The target is a plant-specific transcription factor of the YABBY family, from Mesangiospermae.

Target sequence: MIYCHNYNHVIPCLHCHPHSYIRMVQHLIERCLLLYMNRQQCVKALAKYASIRPCITITVWRELEKENKDFFEAYFQALSLQAFYGHI

Starting antibody Fv, numbered sequentially along each chain: VH: QVQLVQSGAEVKKPGASVKVSCKASGYTFTYHAIEWVRQAPRQGLEWMGEIMLSFDLARLNQKFKDRVTMTRDTSTSTVYMELSSLRSEDTAVYYCARPLYKGDPEYWGQGTLVTVSS VL: DIVMTQTPLSLSVTPGQPASISCRSSQSLDDPLNFADDYWYLHKPGQPPQLLIYEISNRESGVPDRFSGSGSGTDFTLKISRVEAEDVGVYYCMQDSVTSNTFGGGTKVEIK

Structure prediction before any mutation:
Amino acid sequence: MIYCHNYNHVIPCLHCHPHSYIRMVQHLIERCLLLYMNRQQCVKALAKYASIRPCITITVWRELEKENKDFFEAYFQALSLQAFYGHI
Amino acid sequence: QVQLVQSGAEVKKPGASVKVSCKASGYTFTYHAIEWVRQAPRQGLEWMGEIMLSFDLARLNQKFKDRVTMTRDTSTSTVYMELSSLRSEDTAVYYCARPLYKGDPEYWGQGTLVTVSS
Amino acid sequence: DIVMTQTPLSLSVTPGQPASISCRSSQSLDDPLNFADDYWYLHKPGQPPQLLIYEISNRESGVPDRFSGSGSGTDFTLKISRVEAEDVGVYYCMQDSVTSNTFGGGTKVEIK
């Protein structure tokens, strides 16, 4: 949940706590990766459950890909295999 | 086998709260979401909300305006839906369900009748 | 919230004949900000609801191929090519947008 600046500062928002907010988004993306989500699925999930705008999720995902190219290549290979089994 | 077993029927007075449980078994509890759907007498299906268990975050129907809380207990593989400030219109059968995910089929609990009467 | 409007409210169908149920959404489900798809459920008396069609046109496991879904934008359709006795019940469309899921009002299907 995202709150604007003129509300309670206990919960991070992009305007008041940009670094904490981005760390939260990264953490949620990492949980999506553990669930074998691709980027589109992750964007949808974070929009639905955490009210995170798709542009923010895409930006953080792209930065993670840049810093972890080998991991993401292996990850997308694993996603292809999981699609054939239907319930891994 | 995947199973969702709900708590038993409840009778409540207006203004009280009810907490319905949904115990999951047969799969990795945190890999899926749990949603709640109700049906009042002579009414259609009404979605109440959904908790994504790995996030411990919920998406809630705005109609209930903070009357609904969804929580989880991973140690017991149980999800709870609590509805507060009950009114007679809240009389319904409440279902939990595990939505379809990546080819894993959808499963439903048996339903819990909640009756709100004075 | 996106309102889902079903037509007709009820159908009385001769066994073996086709049936068609329409659902119209108050906003386009194709809008990228909604992240929404159409779903179809059957609710038989004494049972929990049963998912028939997910993401507009995909049949759930165990659902007979006489059930099919189609549509886009604001208009969605469930078709039953040949209605059978076990198909009796109330059918609901549902959308799963980011704000909330909403069910249609239901279509009661009966055998005449």

All structures and outcomes here are computed predictions, not laboratory measurements.

## Heavy I51N

With heavy I51N, predicted affinity decreases. The isoleucine, in CDR-H2, makes no steady contact with the target, yet the variant cannot be placed confidently. Contacts do not explain this, though a polar asparagine may support the loop less well.

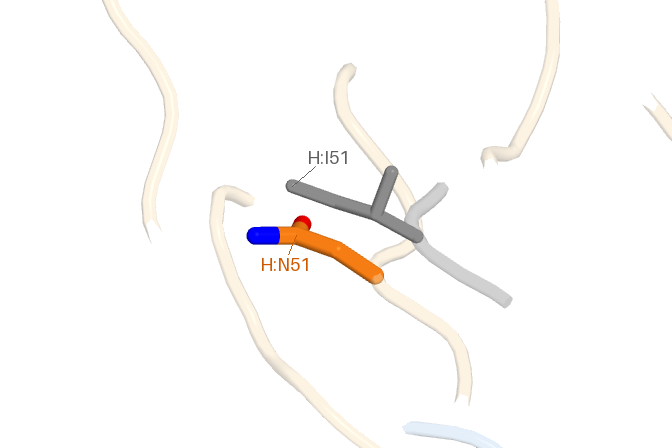
Heavy I51N, with the old side chain gray and the new one orange; target residues, blue in other close-ups, are too distant to draw. In every panel, a dashed line is a polar contact in that particular model; some don't hold up in repeat predictions, and the text doesn't count them.

## Heavy R59K/light F35P

The heavy R59K/light F35P variant is expected to be a much weaker binder. Heavy R59 normally lies against target K48 and Y49, while light F35, in CDR-L1, covers target V43, K44, A47 and P54. No reliable complex emerges. Proline removes an aromatic surface and constrains the backbone, but either mutation could be responsible.

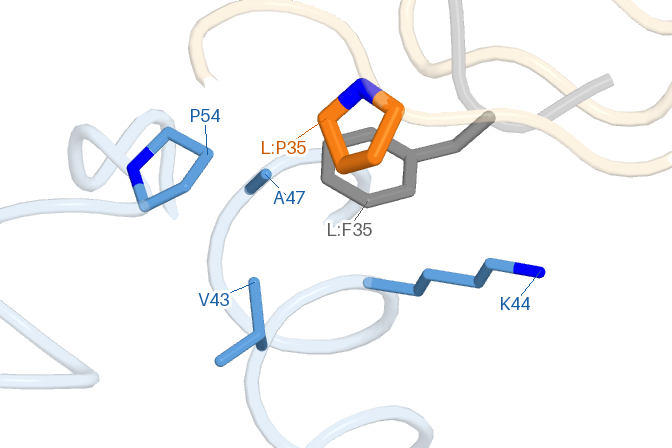
Light F35P beside target V43, K44, A47 and P54.

## Heavy M52L/F55L

Computed binding goes down with heavy M52L/F55L. In the starting CDR-H2, heavy M52 touches target Y49, and heavy F55 nestles among target L28, R31, C32, A45, L46 and Y49. With two leucines the docking becomes uncertain, suggesting that hydrophobicity alone is insufficient here.

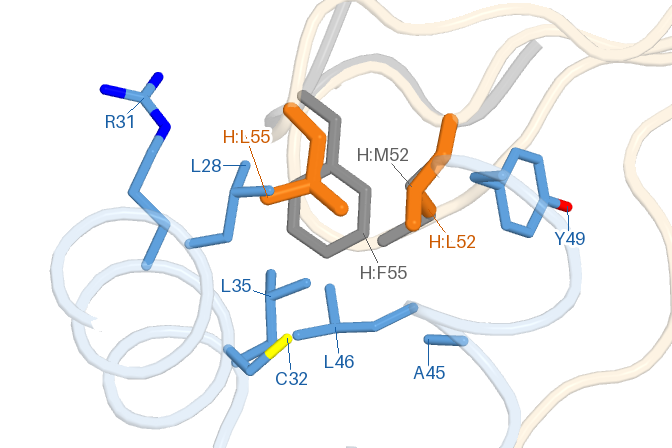
Heavy M52L/F55L with target L28, R31, C32, L35, A45, L46 and Y49.

## Light F35Y

Light F35Y is predicted to be neutral and is not kept. Tyrosine still meets target K44 and P54 but gives up V43 and A47. Retaining an aromatic ring may matter more than retaining every contact.

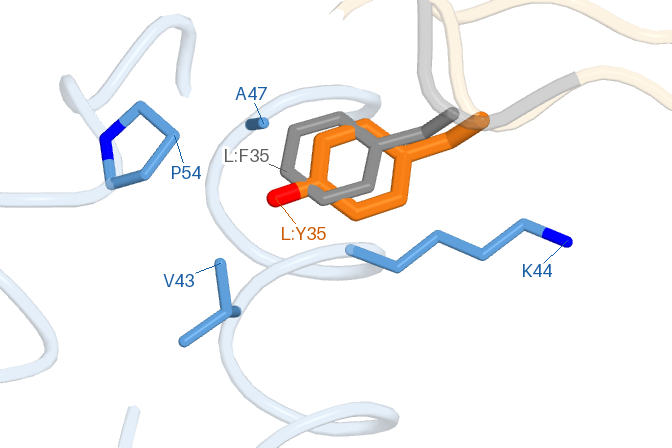
Light F35Y with target V43, K44, A47 and P54.

## Light D96W

Light D96W is predicted to be deleterious. This CDR-L3 aspartate forms salt bridges with target K44 and K48, plus a backbone hydrogen bond to K48. Tryptophan leaves the binding mode unresolved, plausibly because it adds bulk and cannot pair with the lysines' charge.

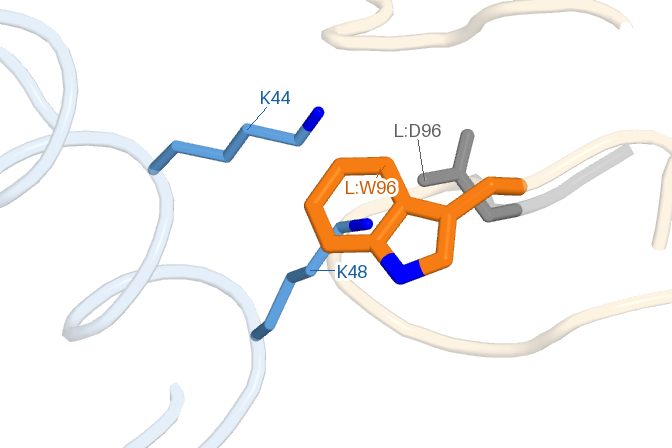
Light D96W laid onto the earlier design's pose, beside target K44 and K48.

## Heavy F55L

Predicted affinity decreases with heavy F55L alone. The variant has no dependable placement, so its contacts cannot be read. Leucine probably fills less of the space that the ring occupies between target L28, C32, L46 and Y49.

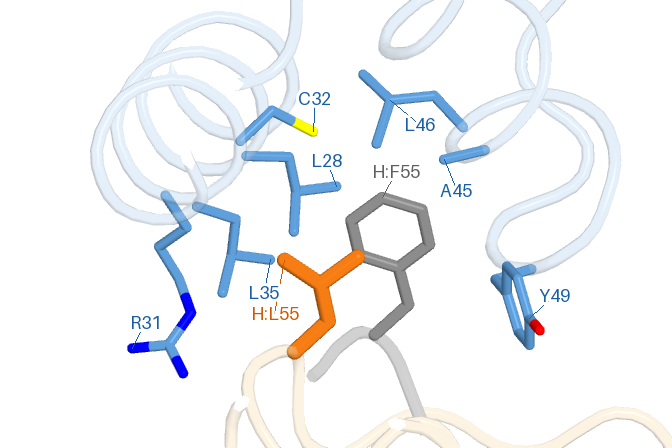
Heavy F55L among target L28, R31, C32, L35, A45, L46 and Y49.

## Heavy S54I

Computed binding goes up with heavy S54I, making this the best design so far. Isoleucine keeps serine's backbone hydrogen bond to target R31 and adds packing against target R31 and L35. That nonpolar contact appears to outweigh the loss of the backbone hydrogen bond between light D96 and target K48.

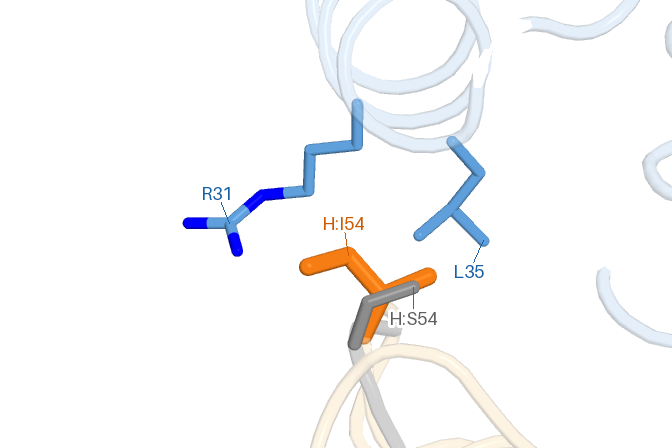
Heavy S54I beside target R31 and L35.

## Heavy F55Q

Adding heavy F55Q to that design is predicted to be strongly deleterious. The ring's broad contact with the target helices gives way to an uncertain docking. A flexible, polar amide is probably a poor match for this largely hydrophobic site.

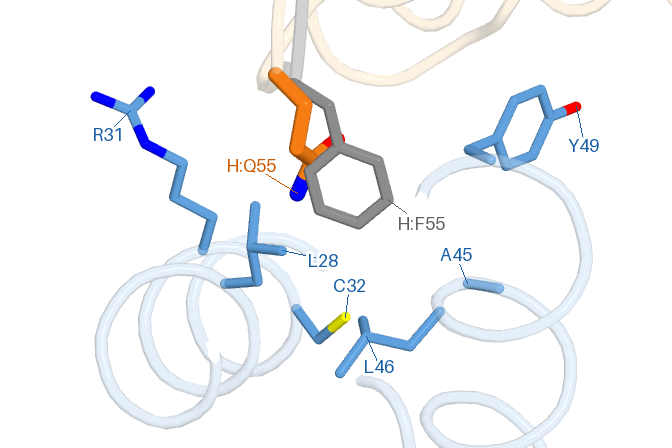
Heavy F55Q laid onto the earlier design's pose, with target L28, R31, C32, A45, L46 and Y49.

## Light D96Q/V98D

Predicted affinity decreases sharply with light D96Q/V98D, and no trustworthy complex results. Glutamine cannot maintain the salt bridge to target K48, while aspartate puts a charge where valine rests against target A47 and K48. Moving the acid along the loop does not seem to replace these interactions, although the two effects cannot be separated.

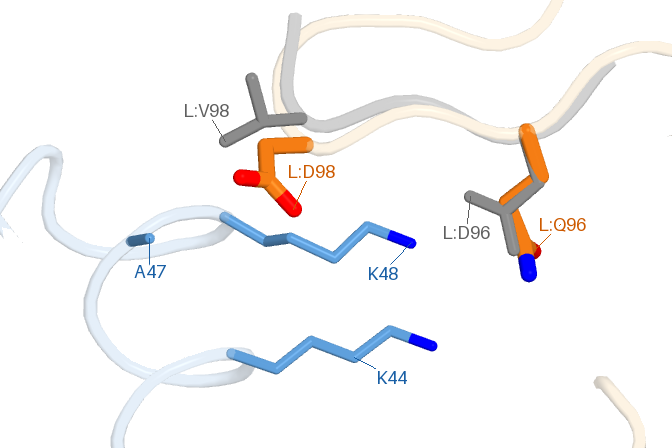
Light D96Q/V98D laid onto the earlier design's pose, near target K44, A47 and K48.

## Heavy Y31D/A58P

Computed binding is essentially unchanged by heavy Y31D/A58P, so the pair is not carried forward. In CDR-H1, aspartate touches target L35 as tyrosine does, and heavy position 58 has no steady target contact before or after. The tyrosine ring looks dispensable, though opposing effects could be cancelling.

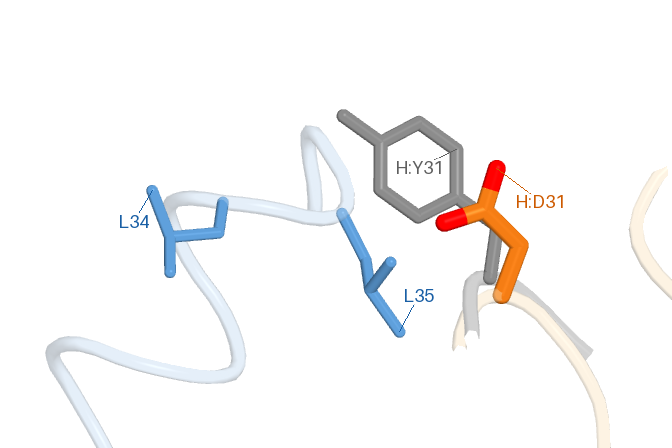
Heavy Y31D beside target L34 and L35.

## Heavy F55L/light L33D

Heavy F55L/light L33D is predicted to be neutral, leaving the best design so far unchanged. Of the ring's partners, leucine retains only target L28, while heavy M52 gains target A45. Light position 33 loses its glancing contact with target P54. The aspartate may offset the missing ring, but the contacts do not show how.

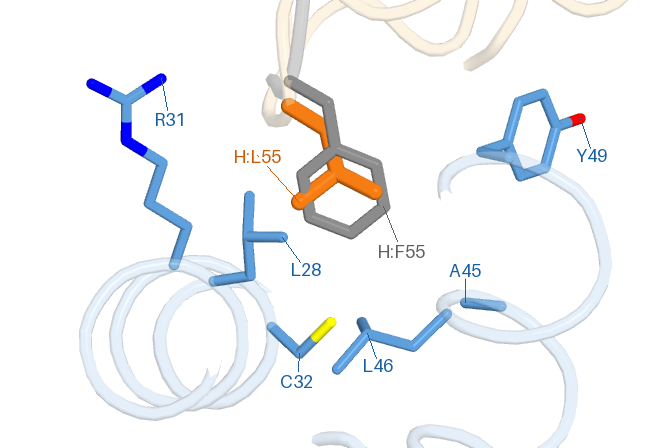
Heavy F55L with target L28, R31, C32, A45, L46 and Y49.

## Heavy F55M/light F35L

The heavy F55M/light F35L variant is expected to be a weaker binder. Methionine reaches only target L28. Light L35 stays against target K44 and adds a backbone hydrogen bond to it, but loses target A47 and P54. Heavy K102 gains packing with target Y36, and light D96 recovers its backbone hydrogen bond to target K48, apparently too little to replace both aromatic rings.

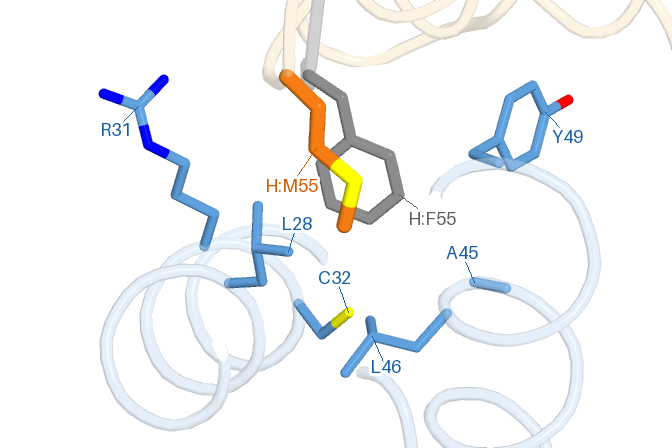
Heavy F55M with target L28, R31, C32, A45, L46 and Y49.

## Heavy Y31D/light L33E

Predicted affinity increases greatly with heavy Y31D/light L33E, and both mutations join heavy S54I in the best design so far. The contacts do not explain the gain: heavy D31 still touches target L35, and light E33 has no steady partner where leucine grazes target P54. Added negative charge may complement the basic residues around this site. Heavy Y31D brings no gain when paired with heavy A58P, but neither mutation here is tested alone, so the credit belongs to the pair.

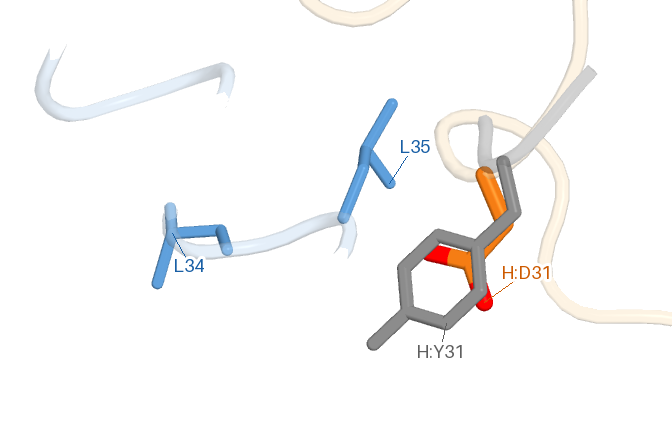
Heavy Y31D with target L34 and L35.

## Heavy F55L

In this more acidic background, computed binding goes down with heavy F55L. Leucine again keeps only target L28, and the contact that heavy M52 gains with target A45 seems insufficient to compensate. Phenylalanine stays.

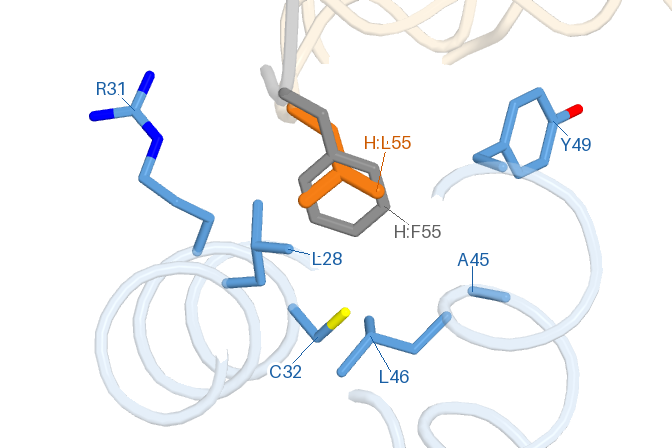
Heavy F55L among target L28, R31, C32, A45, L46 and Y49.

## Heavy I54L

Heavy I54L is predicted to be strongly deleterious. Leucine still lies against target R31, L34 and L35, but the backbone hydrogen bond to R31 disappears. Heavy L57 also loses target L28, and heavy K102 its hydrogen bond to the target L35 backbone, although light F35 gains target V43. Moving the side chain's branch point may shift how CDR-H2 sits.

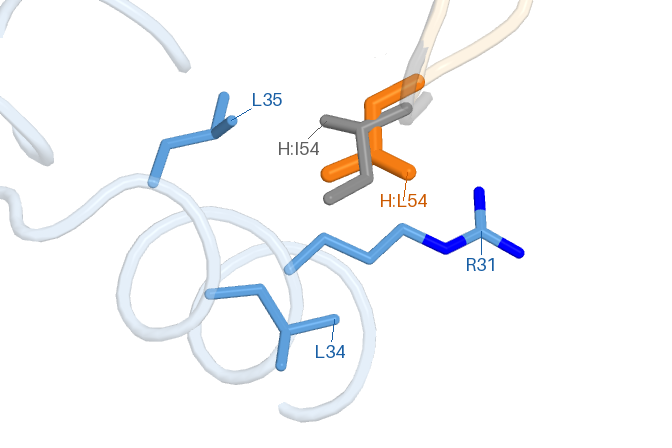
Heavy I54L beside target R31, L34 and L35.

## Heavy Y101F

The heavy Y101F variant is expected to be a stronger binder and is kept. In CDR-H3, tyrosine touches target M37 and hydrogen-bonds to the backbone of target L35. Phenylalanine gives up that bond and rests against both residues. Light F35 gains target V43, while heavy K102 loses its hydrogen bond to the target L35 backbone. Nonpolar packing seems to suit this spot better than the hydroxyl does.

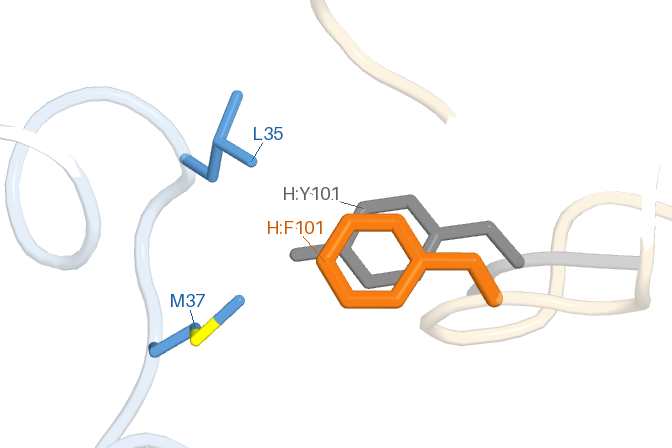
Heavy Y101F beside target L35 and M37.

## What the predictions favor

The best design overall carries heavy Y31D/S54I/Y101F and light L33E, and is expected to be a much stronger binder than the start.

Its sequence: VH: QVQLVQSGAEVKKPGASVKVSCKASGYTFTDHAIEWVRQAPRQGLEWMGEIMLIFDLARLNQKFKDRVTMTRDTSTSTVYMELSSLRSEDTAVYYCARPLFKGDPEYWGQGTLVTVSS VL: DIVMTQTPLSLSVTPGQPASISCRSSQSLDDPENFADDYWYLHKPGQPPQLLIYEISNRESGVPDRFSGSGSGTDFTLKISRVEAEDVGVYYCMQDSVTSNTFGGGTKVEIK

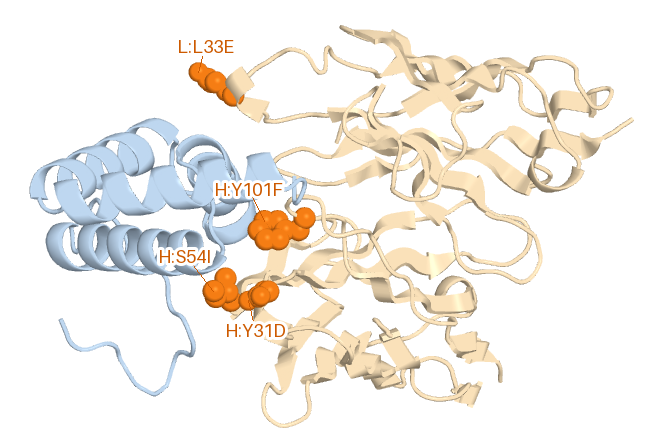
The final complex, with the target pale blue, the binder pale orange and side chains that differ from the start as orange spheres.

The predictions favor a hydrophobic core built on CDR-H2. Phenylalanine at heavy 55 spans the helical surface around target L28, C32, L46 and Y49, while isoleucine at heavy 54 combines packing with a backbone hydrogen bond to target R31. Heavy E50, M52, L57 and R59 surround target Y49, and phenylalanine at heavy 101 covers target L35 and M37.

On the light chain, they favor an aromatic ring at 35, against target K44 and P54, and an aspartate at 96, paired with target K48 and flanked by light V98. Acidic residues at heavy 31 and light 33 are favored together, for reasons the contacts leave open.

They argue against aliphatic or polar replacements at heavy 55, leucine at heavy 54, asparagine at heavy 51, and variants that sacrifice the ring at light 35 or the charge at light 96.